User: What is the target?

Expert: It is a thiol-disulfide isomerase or thioredoxin from Natronoarchaeaceae, possibly one domain of it. The binder is a nanobody.

User: The target sequence is: MTVTLKDFYADWCGPCKTQDPILEEIEEEWEDRFDLEKVNVDEQQDIANEYQVRSLPTLIVENEDGIVERFVGVTQREDIEDALESAGA

The starting nanobody is: QVQLVESGGGLVQAGGSLRLSCAASGFTYPVWRMEWYRQAPGKEREGVAGISSDGHGTRYADSVKGRFTISRDNAKNTVYLQMNSLKPEDTAVYYCNVIVQPSPNYLEFYWGQGTQVTVSA

A model of the two together, with the target as the first chain:
């Protein structure tokens, strides 16, 4: 299973800056078990619309079968890791 | 019900001026920040100017500094983009992006439908 974590953000988004170090820690510990895809909603509006993202930060965990979890707002490490495991990472 | 009404676009000759407006209504929360973006045919959408709720936090893309001025009228919940010394390169659909902050934990953003600006040589 290819597991992707999409991180929807914008440069003007203060809460996104709170989320960033949490994602960096997970990425370091989990290494190549999942792909982190950062989506700037101002530059990649098509992707943000496809996923119906209207709040930031938004995290979406998905695999080849589709979306597994969606989180709105700053999300703690434990919840993100649980979603990654549920997606098969 | 959230509504964003953009106006003020049109056809203008190079060197001319236009003033865009974006009137925001139906928000449960005060508008935290408003930004203007533009998208020319075949190009990615790009930021043009932004303004904070108190009107003091402004930013501009380098390509428009000195020519464009963003402002807001909080009584009308409306933001403006004054565009002077227009160039053909400014031709694009201009969008307002309204941002509210329902909690410290996240932001919500809303896009307008866009208004066409065409600058002829």
């Amino acid at each position: 299973m290819t597991v992707t974590l999409k991180d929807f953000y914008a440069d003007w988004c203060g809460p996104c800056k709170t989320q960033d170090p949490i994602l960096e820690e997970i990425e370091e510990e989990w290494e190549d078990r999942f792909d982190l895809e950062k989506v700037n909603v101002d530059e990649q509006q098509d992707i943000a619309n496809e996923y119906q993202v209207r709040s930031l930060p938004t995290l979406i965990v998905e695999n080849e079968d589709g979306i597994v979890e969606r989180f709105v707002g700053v999300t703690q490490r434990e919840d993100i890791e649980d979603a990654l495991e549920s997606a098969g990472a | 019900q959230v509504q964003l009404v953009e106006s003020g676009g049109g056809l203008v000759q190079a060197g001319g001026s236009l003033r865009l407006s974006c009137a925001a209504s139906g928000f449960t929360y005060p508008v935290w920040r408003m930004e203007w973006y533009r998208q020319a045919p075949g190009k990615e959408r790009e930021g043009v100017a932004g303004i904070s709720s108190d009107g003091h936090g402004t930013r501009y893309a380098d390509s428009v500094k000195g020519r464009f001025t963003i402002s807001r009228d909080n009584a009308k919940n409306t933001v403006y983009l004054q565009m002077n010394s227009l160039k053909p390169e400014d031709t694009a659909v201009y969008y307002c992006n309204v941002i509210v902050q329902p909690s410290p934990n996240y932001l919500e953003f809303y896009w307008g439908q866009g208004t066409q600006v065409t600058v002829s040589a």

Where do they meet?

Expert: Mainly at target loops around W12, D42, R54 to L56, and V74. The binder's CDR3 loop forms backbone hydrogen bonds with target R54, L56 and V74, while its framework meets D42 and Q45. Numbering is sequential along each chain, not by an antibody scheme. All structures and binding outcomes here are computed, and none comes from an assay.

User: What are P104V and F109M likely to do to binding?

Expert: Likely enhance it, so this candidate becomes the running best. In CDR3, position 104 only grazes target P15 either way. Methionine at 109 keeps phenylalanine's backbone bond to R54 and its packing on W12, R54 and L56, but leaves V41, V53 and S55. Binder R33 gains contact with W12. A flexible nonpolar chain may fit better, though neither change is tested alone.

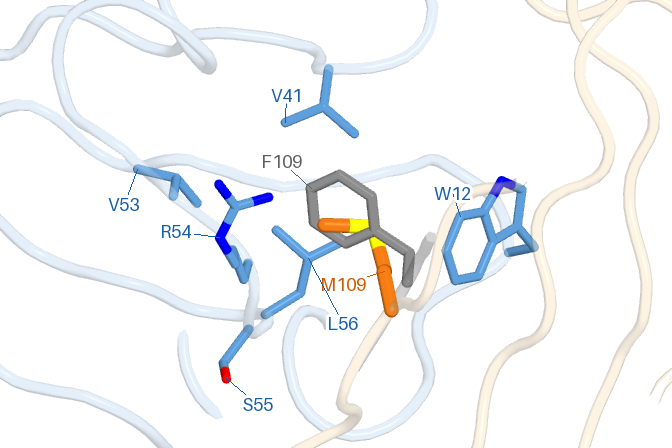
F109M beside target W12, R54 and L56, with the old side chain gray, the new one orange and target residues blue. Each close-up shows one of several predicted models, with close polar atoms joined by dashes; the text counts only contacts that most of the models share.

User: Is the candidate with E46Y and G47H a stronger or weaker binder than the running best?

Expert: Stronger, by prediction, and both changes carry forward. Framework position 46 has no lasting target contact either way. Glycine 47 hardly reaches target D42, whereas histidine packs against it. A polar ring may suit that acidic neighbor, although the pair shares the credit.

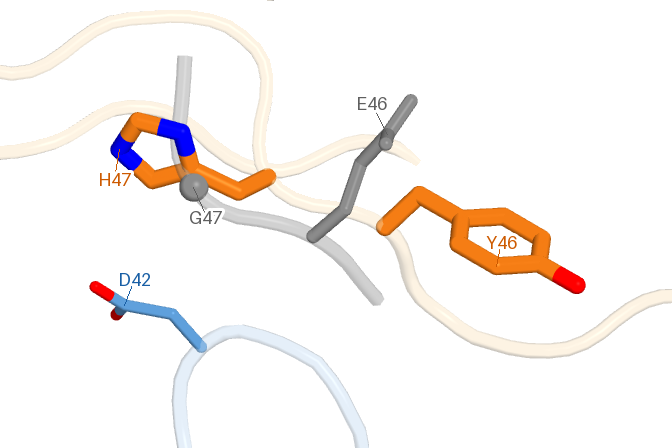
G47H and E46Y, with target D42.

User: Do N105W and L107I make it bind more tightly or more loosely?

Expert: Neither; it is predicted to bind about as well, so the running best stays. Tryptophan 105 keeps asparagine's backbone bond and packing with target V74. Isoleucine 107 retains W12 and P15, trading C13 for packing on L56, a plausible fit for a similarly sized nonpolar chain.

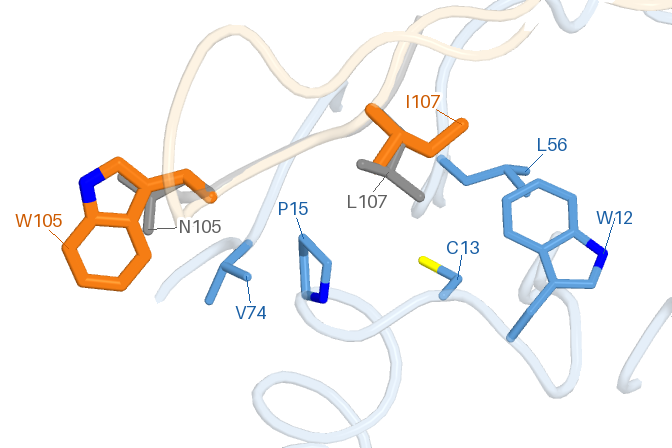
L107I and N105W with target W12, C13, P15, L56 and V74.

User: How do Y106W and L107R affect the thermodynamic favorability of binding?

Expert: It drops sharply in the prediction, and no reliable pose emerges. Binder Y106 only brushes the target, while L107 nestles against W12, C13 and P15. A charge on that nonpolar patch could be costly, as could the larger ring at 106.

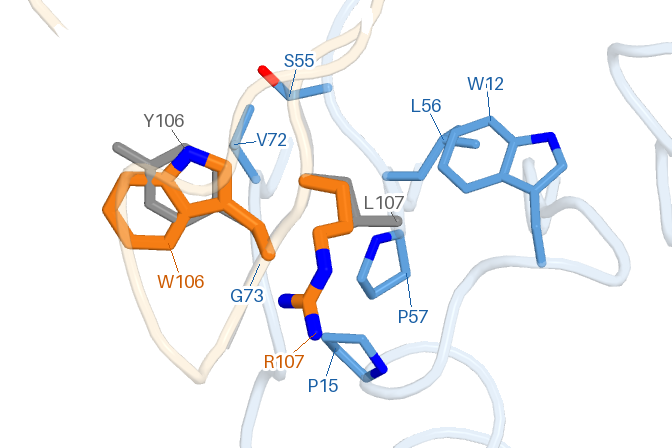
L107R and Y106W near target W12, P15, L56 and V72.

User: What should I expect from I99V and L107Y?

Expert: Likely much poorer binding. Both CDR3 positions keep their contacts, including target W12, but binder E35 in CDR1 loses its hydrogen bond and packing with W12. A smaller 99 or bulkier 107 may alter how that tryptophan sits.

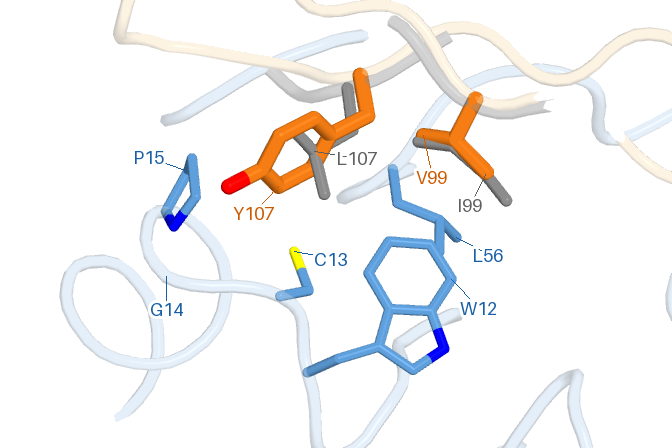
L107Y and I99V with target W12, C13, P15 and L56.

User: Is the candidate with Y46E and M109R stronger or weaker?

Expert: Far weaker, as modeled. Position 46 still has no stable contact. Arginine 109 gains a salt bridge to target D42 and touches W12, but loses methionine's packing on R54 and L56. Binder R33 and E35 also leave W12. The salt bridge apparently cannot offset the losses.

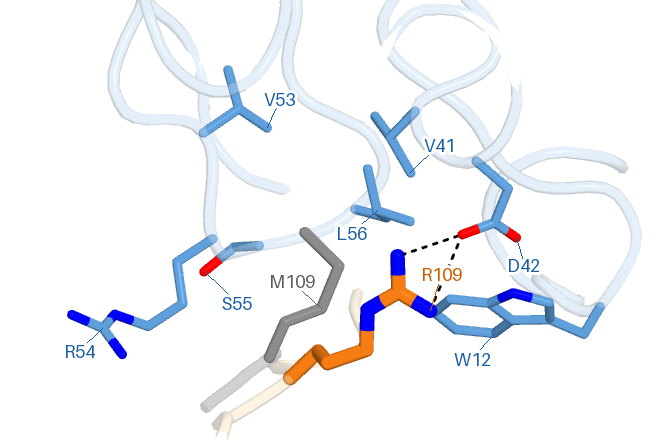
M109R among target W12, D42, R54 and L56.

User: Is binding tighter or looser with Y106E and L107I?

Expert: Much looser, the prediction says. Glutamate 106 replaces tyrosine's light contacts with a hydrogen bond to target S55 and packing on S55, V72 and G73. Isoleucine again trades C13 for L56, and binder E35 leaves W12. Since isoleucine was tolerated alongside N105W, partly burying the acid is the likelier problem.

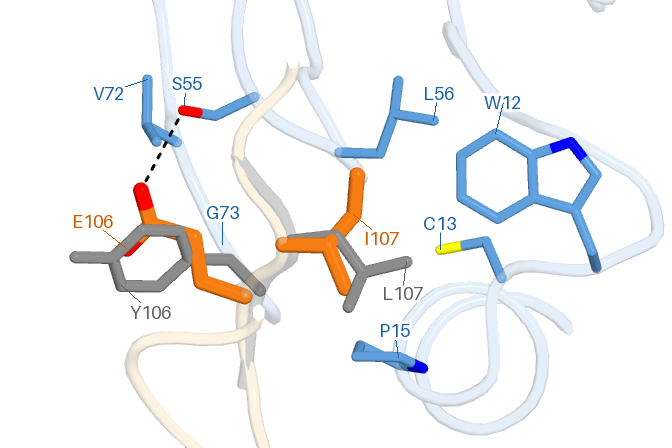
L107I and Y106E with target W12, P15, S55, L56 and V72.

User: What happens to the favorability of binding with I99L and N105S?

Expert: Its computed favorability falls steeply. Leucine 99 still meets target W12, and serine 105 still holds V74. Binder E35 stops packing on W12, but the contacts do little to explain so large a drop.

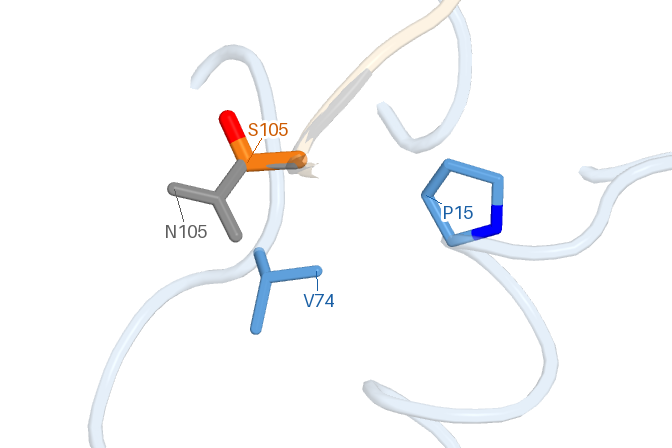
N105S near target P15 and V74.

User: What are N105L and Y106M likely to do?

Expert: Likely little, so the running best is unchanged. Leucine 105 preserves the contacts with target V74, and methionine 106 packs on V72, which tyrosine only skims. Nonpolar chains seem acceptable beside these valines.

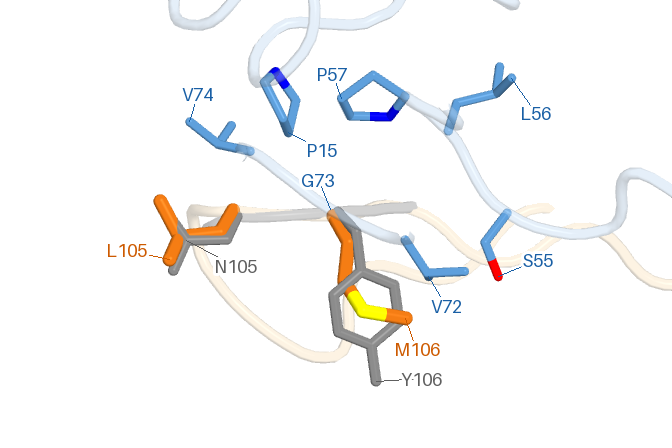
N105L and Y106M near target P15, V72 and V74.

User: Do N105D and M109F give a stronger or weaker binder?

Expert: A much weaker one, by prediction. Aspartate keeps the V74 contacts, and phenylalanine adds target V53 and S55 to methionine's partners, but binder E35 loses its hydrogen bond to W12. Either the charge beside V74 or the rigid ring could be responsible.

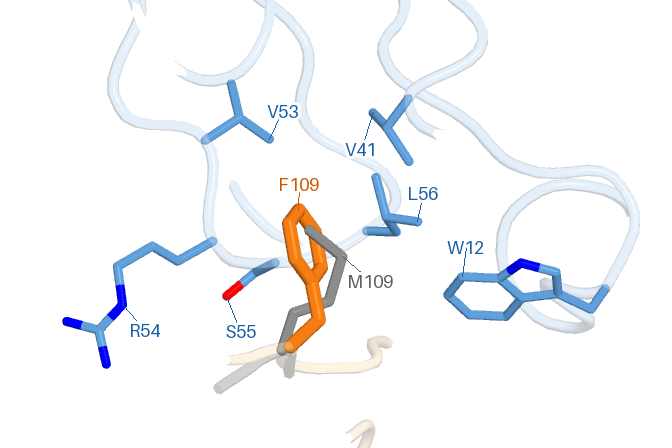
M109F beside target V53, R54, S55 and L56.

User: Does the candidate with N105K and L107A bind more tightly or more loosely?

Expert: More loosely, as computed. Lysine 105 maintains the hold on target V74. Alanine 107 keeps the L56 backbone bond and touches W12, but loses C13 and P15, probably leaving that patch underfilled.

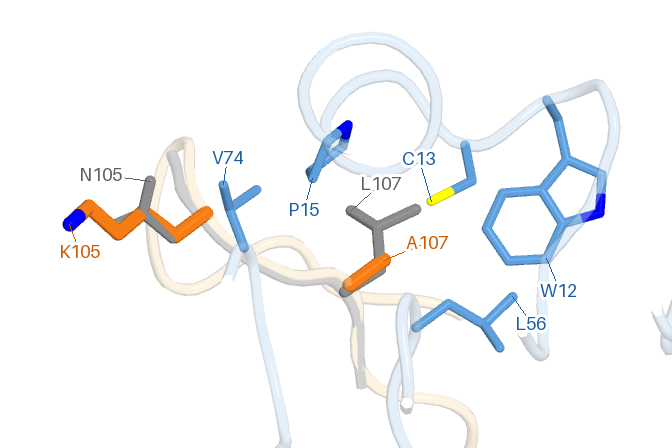
L107A and N105K with target W12, C13, P15, L56 and V74.

User: How do E108N and M109D affect favorability?

Expert: The predicted favorability plunges, with no trustworthy pose. Binder E108 only brushes target R54 and S55, whereas M109 packs on R54 and L56. A short acid would probably replace that packing poorly, especially near target D42.

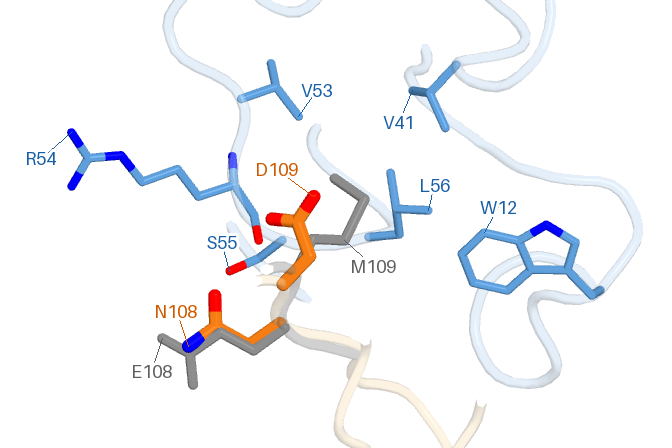
M109D and E108N laid onto the earlier design's pose, near target D42, R54, S55 and L56.

User: What is the likely effect of N105D and L107A?

Expert: Likely a large loss of binding. The backbone bonds and V74 packing survive, but position 107 loses its packing on target W12, C13 and P15, and binder E35 leaves W12. This candidate differs from the N105K and L107A one only at 105 and fares worse, suggesting that aspartate is a liability there.

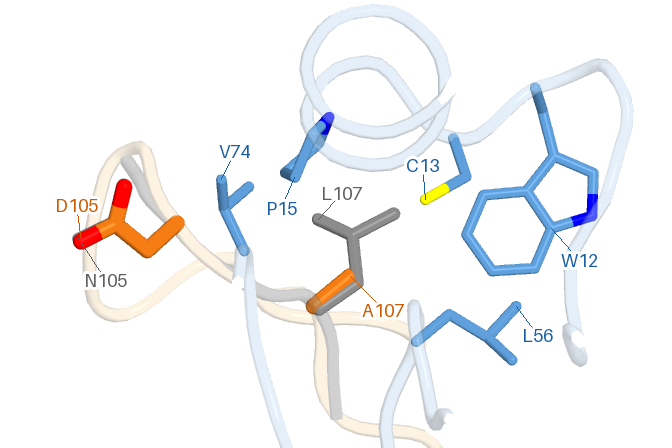
L107A and N105D with target W12, C13, P15, L56 and V74.

User: Is the candidate with I99T and N105H stronger or weaker?

Expert: Predicted to be far weaker, without a dependable pose. Threonine puts a hydroxyl where isoleucine meets target W12, possibly spoiling a nonpolar contact. Histidine replaces the asparagine beside V74 and may also contribute.

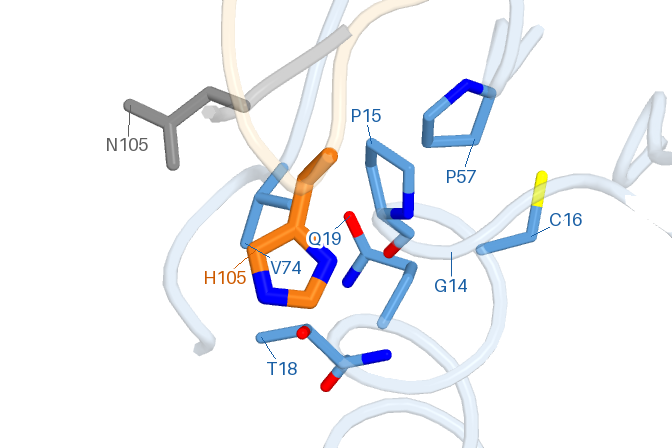
N105H laid onto the earlier design's pose, near target P15, Q19 and V74.

User: Do H47G and M109A tighten or loosen binding?

Expert: They are expected to loosen it greatly, and the pose is uncertain. The changes remove the ring against target D42 and most of the chain against R54 and L56, presumably stripping support from both spots.

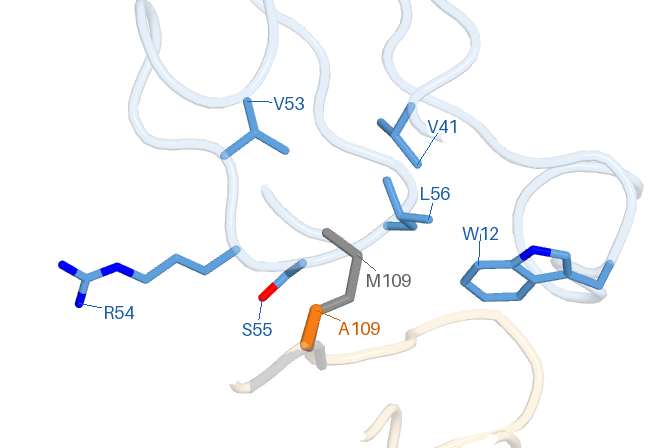
M109A laid onto the earlier design's pose, near target W12, R54 and L56.

User: How does favorability respond to I99V and N105G?

Expert: It goes far down in the model. Glycine 105 keeps the backbone bond to target V74 but loses the packing. Valine 99 still touches W12, yet binder E35 leaves it, as in the earlier I99V candidate. Shortening 99 may unsettle that arrangement.

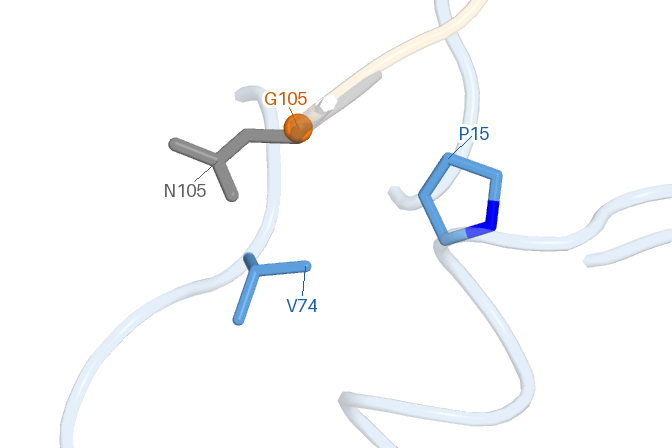
N105G near target P15 and V74.

User: What are Y106F and M109H likely to do to binding?

Expert: Likely diminish it severely, with no convincing pose. Position 106 loses only the hydroxyl of a lightly contacting ring. Position 109 puts a polar ring where methionine meets target R54 and L56, which seems the likelier cause.

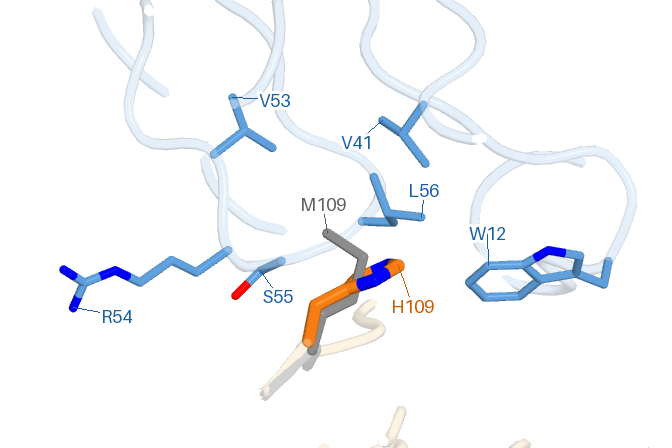
M109H laid onto the earlier design's pose, near target W12, R54 and L56.

User: Which design is best overall?

Expert: The one carrying E46Y, G47H, P104V and F109M. It is predicted to bind far better than the start, with moderate confidence in its interface.

Its sequence is: QVQLVESGGGLVQAGGSLRLSCAASGFTYPVWRMEWYRQAPGKERYHVAGISSDGHGTRYADSVKGRFTISRDNAKNTVYLQMNSLKPEDTAVYYCNVIVQPSVNYLEMYWGQGTQVTVSA

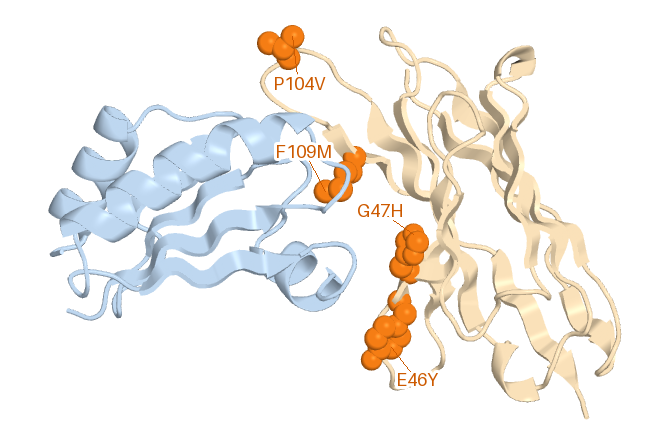
The final complex, with the target pale blue, the binder pale orange and side chains that differ from the start as orange spheres.

User: What does this target want from a binder?

Expert: The predictions favor CDR3 backbone bonds from binder 105, 107 and 109 to target V74, L56 and R54, supported by suitable side chains. That means leucine or isoleucine at 107 against W12 and P15, and flexible, nonpolar methionine at 109. They also favor surrounding target W12 with binder W32, R33, E35 and I99, and placing H47, accompanied by Y46, against target D42. Position 105 accepts asparagine, leucine or tryptophan, and 106 tyrosine or methionine, in the combinations tried.

Because changes come in pairs, blame is tentative. Still, the predictions disfavor replacing I99 or M109, acids at 105 or 106, and tiny, aromatic or charged residues at 107.